Designing a nanobody against a Bacillus manliponensis DUF3958 protein

The target is a DUF3958 domain-containing protein from Bacillus manliponensis, and the sequence used here may cover only one domain of it. The site is mostly helical, with hydrophobic side chains set among charged and polar ones.

Target sequence: MNCDTEQKMNELNNKLQTISEEQRHNQFAIQKQEQRELALDQLKNQGRRVFDRVLETWYKDKELGHSFLDMRQDVQHTERKLTLELENEKEALRQEKKRLEDREHELYYERKKLSSEVKS

The binder is a nanobody of 124 residues, whose three variable loops, CDR1, CDR2 and CDR3, are held by a framework.

Starting sequence: QVQLQESGGGLVQAGGSLRLSCAASEHIPGIIIAGWFRQAPGKEREFVAAILWALGSAYYADSVKGRFTISRDNAKRTQYLQMSSLKPEDTAVYYCAAFSLLNPANPDDVEDYWGQGTQVTVSS

Folding the sequences together gives this model.
């Protein structure tokens, strides 16, 4: 094996190591994003039930009713915004996962090709 | 047997300011909504202001909008009502309240906590 070929092989293995580390980081980020989705869903359920209890108890106070309906609308707007942000993050993580997989396959193909050249 | 306790009430001239504080006798877990209500003699208790504990979004009765500010200190589990540009019609006993979810596994377990009230008197 000549010195130039050994250097190319070392560079490919370093790139594969970097990709593997990025893939592990990406997998962890996906898991954390899924946990954030569950937490948001729980907060949405808890908030709705407290609003329902307050409105049921105090419906005769018209200013309270109007203020709590406005509060409910603001909460719903915030929930929709957060849901959209989580969906955008999820899609970005999926695209990065695919990019890393494609890059990994490219590097394996290059290494296999280089290994065949050494044997010949 | 958690009790809320208001402080900071008193006598003030019209146009003046007061800051009410509300503290709990024990830690209240799971506060979702906190707020202030008031009752003048011979009247029903009426809403003044509320705050979503987690988000910090605040809501006000029309009669106090622009003059009163509700806030909270999450670390101290304390809420505040800053009252400015006070008018004689703001004279009332002011009550703080908190609405909490004590058991997340049982979402019907909503508790409301109320203070004993603090007198605010605005002279002309």
């Amino acid at each position: 094996m000549n010195c130039d070929t050994e250097q190319k092989m070392n560079e490919l293995n370093n790139k594969l190591q970097t990709i593997s580390e990025e893939q592990r980081h990406n997998q962890f980020a996906i898991q954390k994003q899924e946990q954030r989705e569950l937490a948001l869903d729980q907060l949405k359920n808890q908030g709705r039930r407290v609003f329902d209890r307050v409105l049921e108890t105090w419906y005769k106070d018209k200013e309270l009713g109007h203020s709590f309906l406005d509060m409910r609308q603001d909460v719903q707007h915030t929930e929709r915004k957060l849901t959209l942000e989580l969906e955008n993050e999820k899609e970005a993580l999926r695209q990065e996962k695919k990019r890393l997989e494609d890059r990994e396959h490219e590097l394996y193909y290059e290494r296999k090709k280089l290994s065949s050249e050494v044997k010949s | 047997q958690v009790q809320l306790q208001e402080s900071g009430g008193g006598l003030v001239q019209a146009g003046g300011s007061l800051r009410l504080s509300c503290a709990a006798s024990e830690h209240i877990p799971g506060i979702i909504i906190a707020g202030w209500f008031r009752q003048a003699p011979g009247k029903e208790r009426e809403f003044v202001a509320a705050i979503l504990w987690a988000l910090g979004s605040a809501y006000y009765a029309d009669s106090v909008k622009g003059r009163f500010t509700i806030s909270r200190d999450n670390a101290k589990r304390t809420q505040y009502l800053q009252m400015s540009s006070l008018k004689p019609e703001d004279t009332a006993v002011y009550y703080c309240a908190a609405f909490s979810l004590l058991n997340p596994a049982n979402p019907d377990d909503v508790e409301d906590y109320w203070g004993q009230g603090t007198q605010v008197t605005v002279s002309s």

All structures and binding outcomes here come from computation, not measurement. Residues are numbered sequentially along each chain, without an antibody numbering scheme. Each mutant carries two swaps in the binder and is compared with the incumbent, the best design so far. The first incumbent is the starting design, which the modelling cannot place on the target with confidence.

The first mutant, L52K in CDR2 with L101T in CDR3, is predicted to diminish binding. Each swap replaces a hydrophobic leucine with something more polar, but neither design has a reliable pose, so contacts cannot explain the decline.

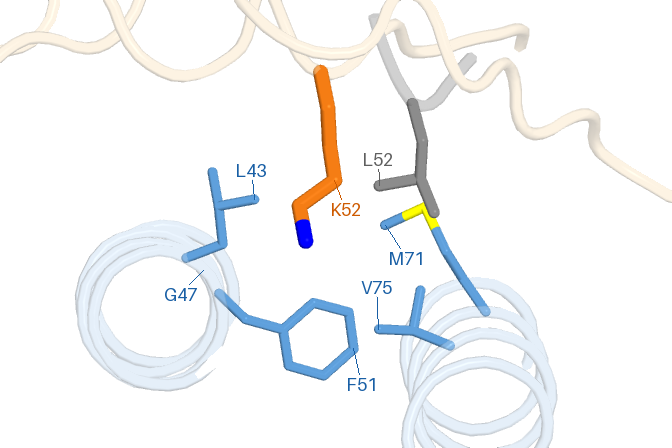
L52K near target F51, M71 and V75, with the old side chain gray, the new one orange and target residues blue. Each close-up shows one of several predicted models, with close polar atoms joined by dashes; the text goes by what most predictions agree on, which may be fewer bonds.

F99Y and P107R, both in CDR3, leave predicted binding about the same. One adds a hydroxyl to an aromatic ring and the other trades rigid proline for a flexible, positive side chain. The binder's position remains uncertain.

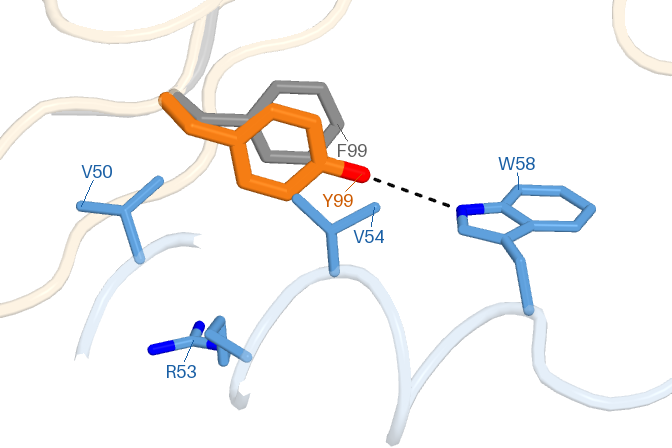
F99Y with target V50, R53, V54 and W58.

Pairing P104D with P107Y also makes little difference to predicted binding. Replacing these prolines should loosen CDR3 while adding an acid and an aromatic ring, yet no dependable pose emerges.

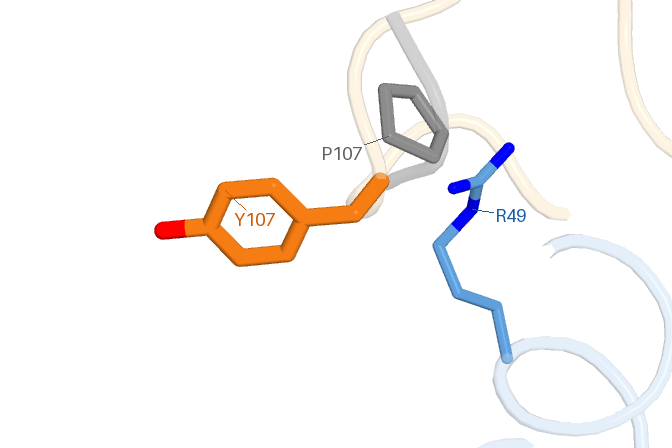
P107Y beside target R49.

L55D in CDR2 with P107I in CDR3 is predicted to diminish binding. The former puts a negative charge where a leucine sits, and the latter adds a branched hydrophobic group. There are no trustworthy contacts to say which matters.

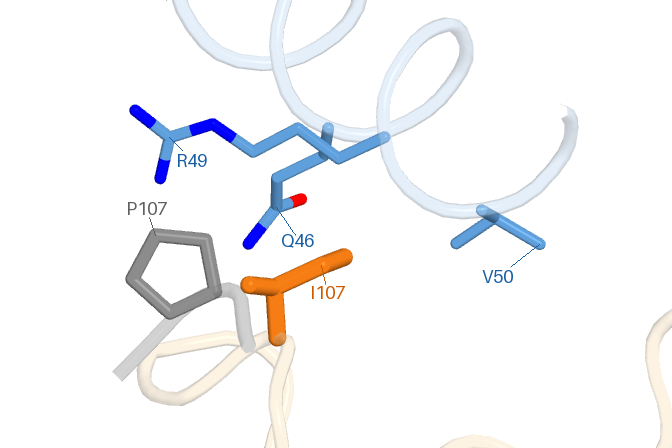
P107I with target Q46, R49 and V50.

With A105G and P107G, predicted binding is essentially unchanged. Glycines give the CDR3 backbone more freedom, but the binder still does not settle on the target.

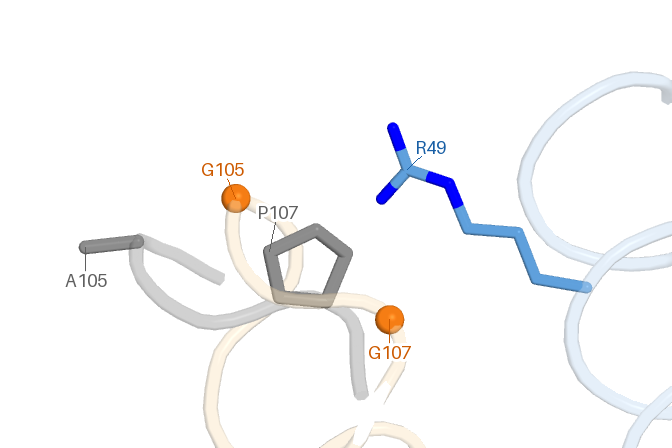
P107G and A105G with target R49, the old binder overlaid on the new pose.

In CDR1, I32M and I33W together are predicted to diminish binding. Methionine is longer than isoleucine and tryptophan much bulkier, though without a credible pose any crowding is a guess. The starting design remains the incumbent.

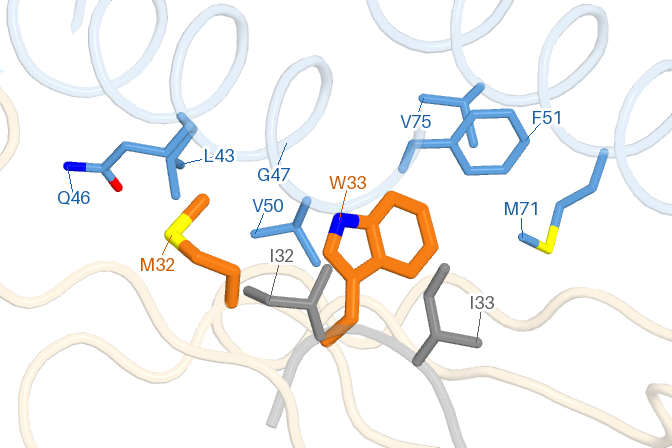
I33W and I32M near target G47, V50, F51 and M71.

Y59R in CDR2 with P104S in CDR3 is predicted to boost binding greatly, and this mutant becomes the incumbent. A confident pose now appears. The binder's R59 lies against target S67, D70 and M71 and forms salt bridges with target D70 and D74, while its S104 makes no lasting contact.

Arginine suits this spot because its long stem can rest on methionine while its positive tip reaches acids one helical turn apart, a charge pairing that tyrosine cannot offer. That makes Y59R the likelier cause, although P104S could help by changing the shape of CDR3.

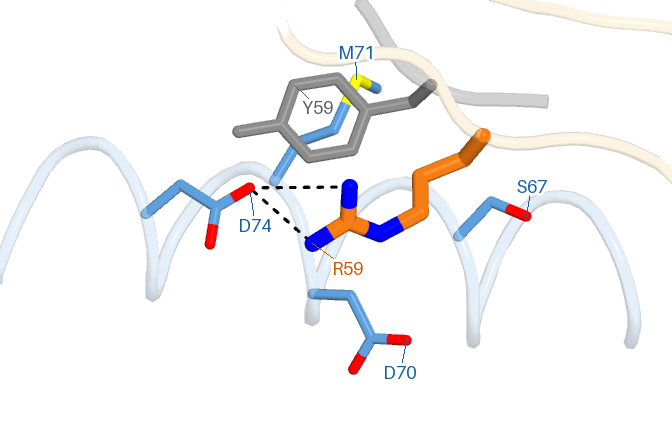
Y59R with target S67, D70, M71 and D74.

Two CDR2 swaps, L52I and S57I, are predicted to diminish binding. Isoleucine at binder position 52 meets the same target residues as leucine: F51, M71 and V75. At position 57, serine's hydrogen bond to target D74 gives way to nonpolar contact with D74 and V75. Covering an acid while removing its partner is a plausible cost.

Elsewhere, the binder's F47 loses touch with target E63. New contacts from binder I33, L101 and V110, to target V50, R49 and R53 respectively, are not enough to rescue the mutant.

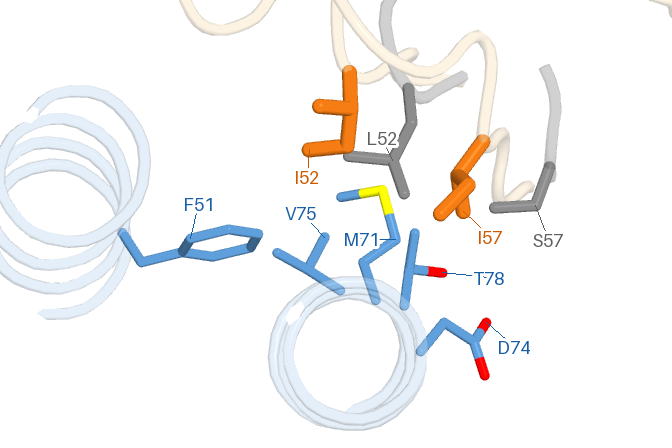
L52I and S57I with target F51, M71, D74, V75 and T78.

L55M with R59Q, again in CDR2, is predicted to diminish binding. The binder's M55 keeps leucine's contacts with target V75 and T78 and also reaches D74. Its Q59 still rests on target S67 and M71, but neutral glutamine cannot form the salt bridges to D70 and D74. Their loss probably outweighs the gains, which include binder I33 meeting target V50 and a backbone hydrogen bond from binder Y60 to target S67.

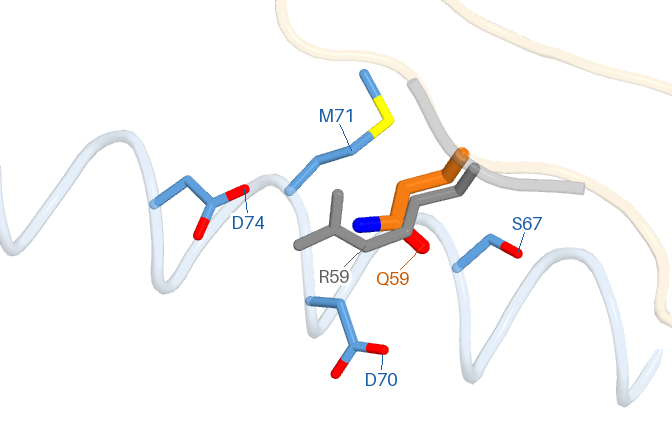
R59Q with target S67, D70, M71 and D74.

Combining I51L in CDR2 with V110F in CDR3 is predicted to diminish binding sharply. Binder residue 51 only grazes target M71 in either form, and residue 110 lies on target V50 and R53 before and after. The contacts therefore do not explain the drop. Phenylalanine may be too large for valine's place, or leucine may disturb the support for CDR2.

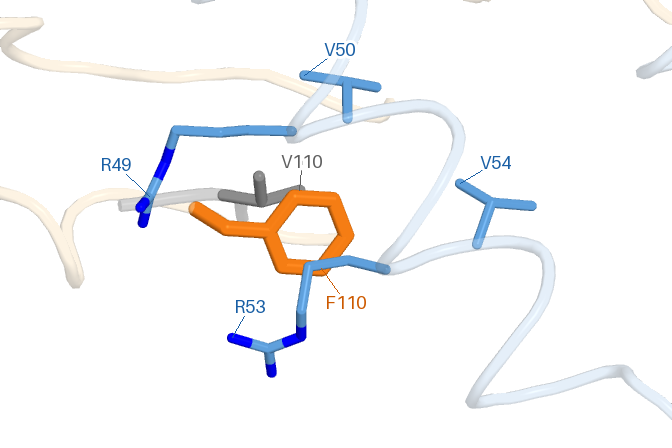
V110F with target R49, V50, R53 and V54.

The CDR3 pair L101Q and E111Y is predicted to boost binding, and it is carried forward in a new incumbent. The binder's L101 touches target Q46 and V50, whereas Q101 touches Q46 and R49, polar neighbours that should suit an amide. Binder V110 also gains contact with target R49 and a backbone hydrogen bond to target R53. Binder residue 111 has no persistent contact as glutamate or tyrosine, but it may influence the loop indirectly, so the credit cannot be divided.

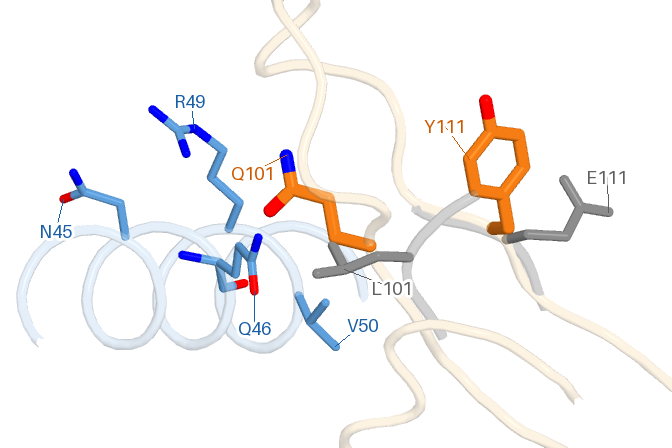
L101Q and E111Y with target N45, Q46, R49 and V50.

A steep fall in binding is predicted for R59A in CDR2 with P107E in CDR3. In the incumbent, binder R59 pairs with target D70 and D74, and binder P107 rests on target R49. The mutant has no reliable pose. Alanine has neither the reach nor the charge of arginine, which is the likeliest explanation, though losing the proline may contribute.

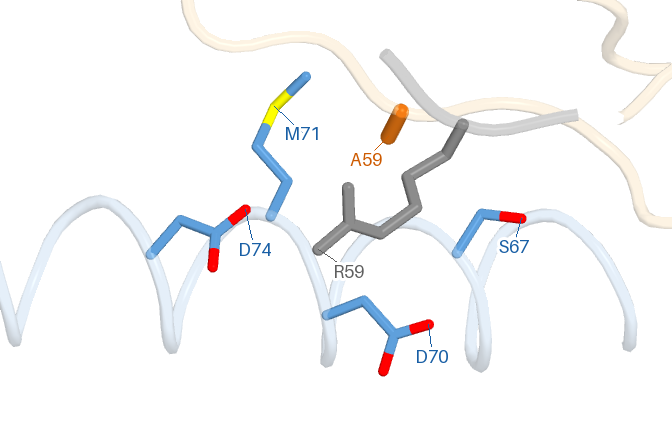
R59A with target S67, D70, M71 and D74.

L52E in CDR2 and D108K in CDR3 are together predicted to diminish binding. The binder's E52 stays against target M71 and V75 but loses leucine's contact with F51, and binder A50 slips off target M71. A charge is probably unwelcome on this hydrophobic patch. Binder residue 108 only brushes target R53 either way, although lysine brings a positive charge near that arginine. A new contact between binder I32 and target Q46 does not compensate.

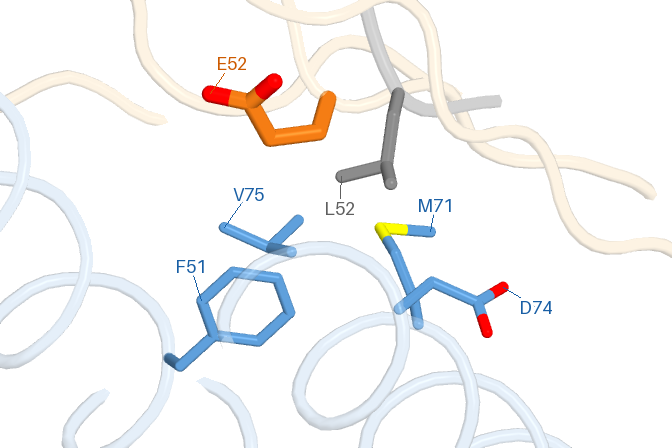
L52E with target F51, M71, D74 and V75.

A50T in CDR2 with V110M in CDR3 is predicted to diminish binding severely. The binder's T50 keeps alanine's contacts with target F68 and M71. Its M110 still covers target R49, V50 and R53, but the backbone hydrogen bond to R53 is gone.

The changes spread further. Binder R59 loses its salt bridge to target D70, and the framework's R45 and F47 lose target W58 and F68 respectively. Meanwhile binder I33, A97 and F99 gain target V54, W58 and R53. This suggests that extra bulk at one or both positions pushes the binder into a poorer fit.

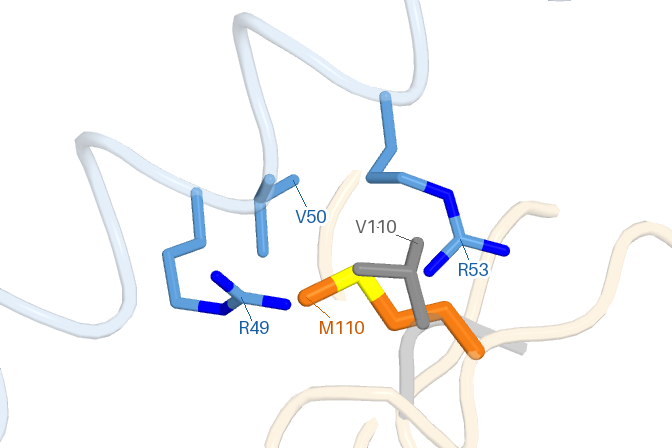
V110M with target R49, V50 and R53.

For L52F in CDR2 with N103Y in CDR3, the prediction is greatly diminished binding. The incumbent's L52 sits against target F51, M71 and V75, and its N103 skims target Q42 and Q46. With aromatic rings at both positions, the pose becomes uncertain. Phenylalanine may overfill leucine's space, but the tyrosine cannot be ruled out.

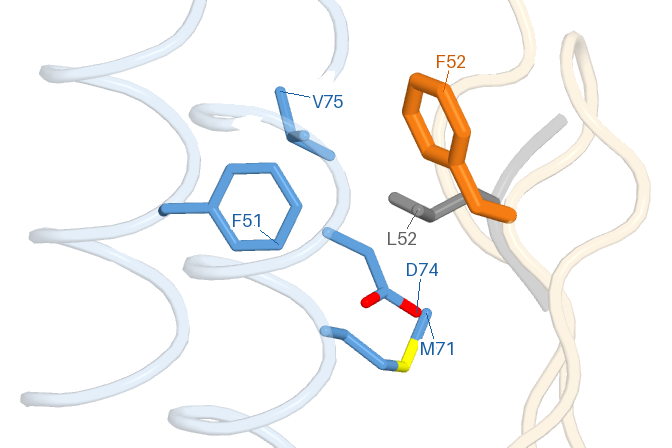
L52F with target F51, M71, D74 and V75.

The CDR2 swaps L55N and R59V are predicted to diminish binding by a wide margin, and no dependable pose survives. Polar asparagine replaces the leucine lying on target V75 and T78, while short, neutral valine replaces the arginine paired with target D70 and D74. Glutamine, alanine and valine at binder position 59 have now all accompanied a decline. Each comes with a second swap, but together they point to a need for arginine's charge and reach.

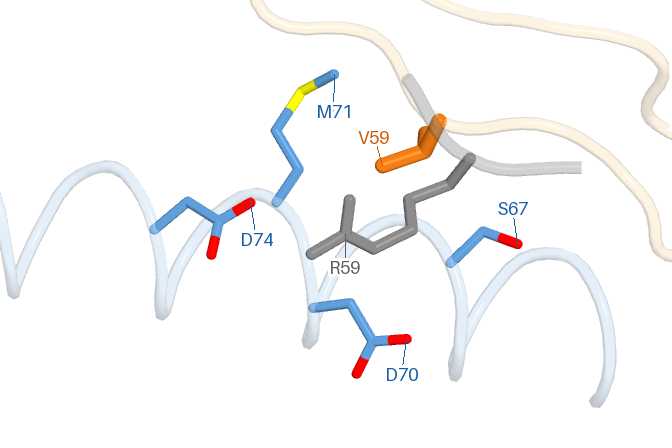
R59V with target S67, D70, M71 and D74.

I32V in CDR1 with N103R in CDR3 leaves predicted binding about level, so the incumbent stays. The binder's V32 keeps isoleucine's contact with target V50 and adds Q46. Its R103 makes no steady contact, where asparagine has only a glancing one with target Q42 and Q46. A conservative swap and a peripheral one appear to be tolerated together.

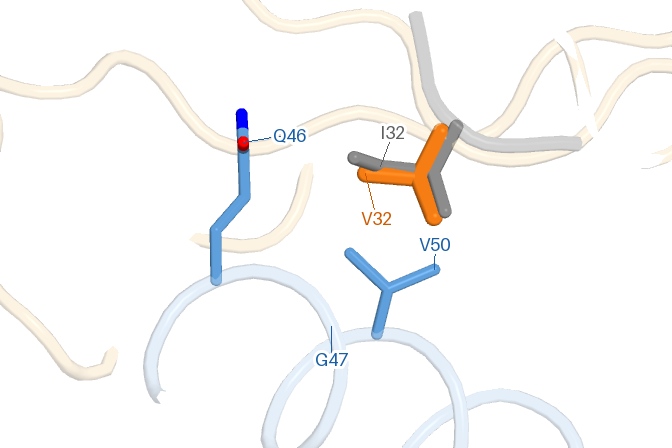
I32V with target Q46, G47 and V50.

Q101N and L102P, neighbours in CDR3, are predicted to boost binding, and this mutant takes over as the incumbent. Where the binder's Q101 simply rests on target Q46 and R49, the shorter N101 gives up R49 and forms hydrogen bonds with Q46, involving the backbone of each residue. Binder residue 102 hardly meets target Q46 as leucine or proline, but proline may hold the loop in a useful shape.

Binder D108 also gains a salt bridge to target R49, binder S104 reaches target Q42, and binder D62 meets target E63. A better-seated CDR3 is a reasonable reading, though neither swap is tested alone.

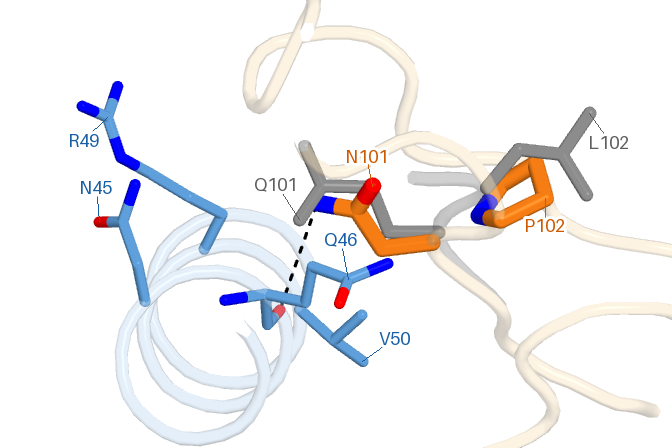
Q101N and L102P with target N45, Q46, R49 and V50.

This mutant is the best design overall, differing from the start by Y59R, L101N, L102P, P104S and E111Y. It is predicted to bind far better than the starting design, and its modelled interface is moderately confident.

Final sequence: QVQLQESGGGLVQAGGSLRLSCAASEHIPGIIIAGWFRQAPGKEREFVAAILWALGSARYADSVKGRFTISRDNAKRTQYLQMSSLKPEDTAVYYCAAFSNPNSANPDDVYDYWGQGTQVTVSS

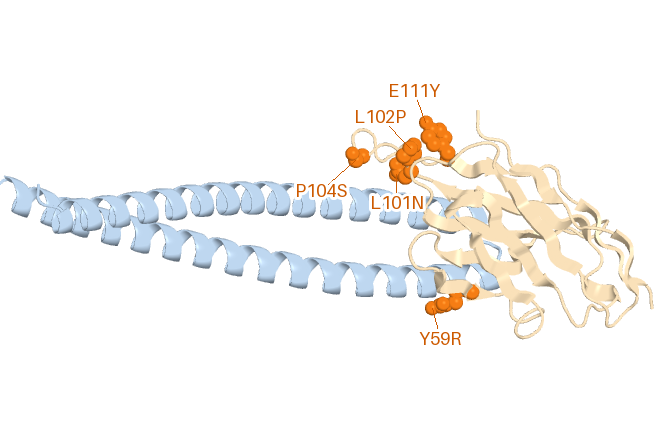
The whole final complex, with the target pale blue, the binder pale orange and the side chains that differ from the start as orange spheres.

The predictions favor a binder that covers this target's hydrophobic surface and matches the charges around it. The best-supported feature is arginine at binder position 59, facing target D70 and D74, with serine at 57 also hydrogen bonding to D74. Beside these, the binder's small A50 and medium-sized L52 and L55 cover target F51, F68, M71, V75 and T78. Hydrophobic I32 and I33 in CDR1 meet target V50, F51 and F68, while framework F37, R45, F47 and W114 lie against the region of target W58 and L64.

In CDR3, the predictions favor a short amide at 101 for target Q46, with proline beside it, an acid at 108 for target R49, and compact valine at 110 against target R49, V50 and R53. Binder F99 covers target V54. With the caution that every swap has a partner, the changes to avoid are neutral replacements for binder R59, charge or an aromatic ring at 52, loss of the hydrogen bond at 57, polar residues at 55, and added bulk at 50 or 110.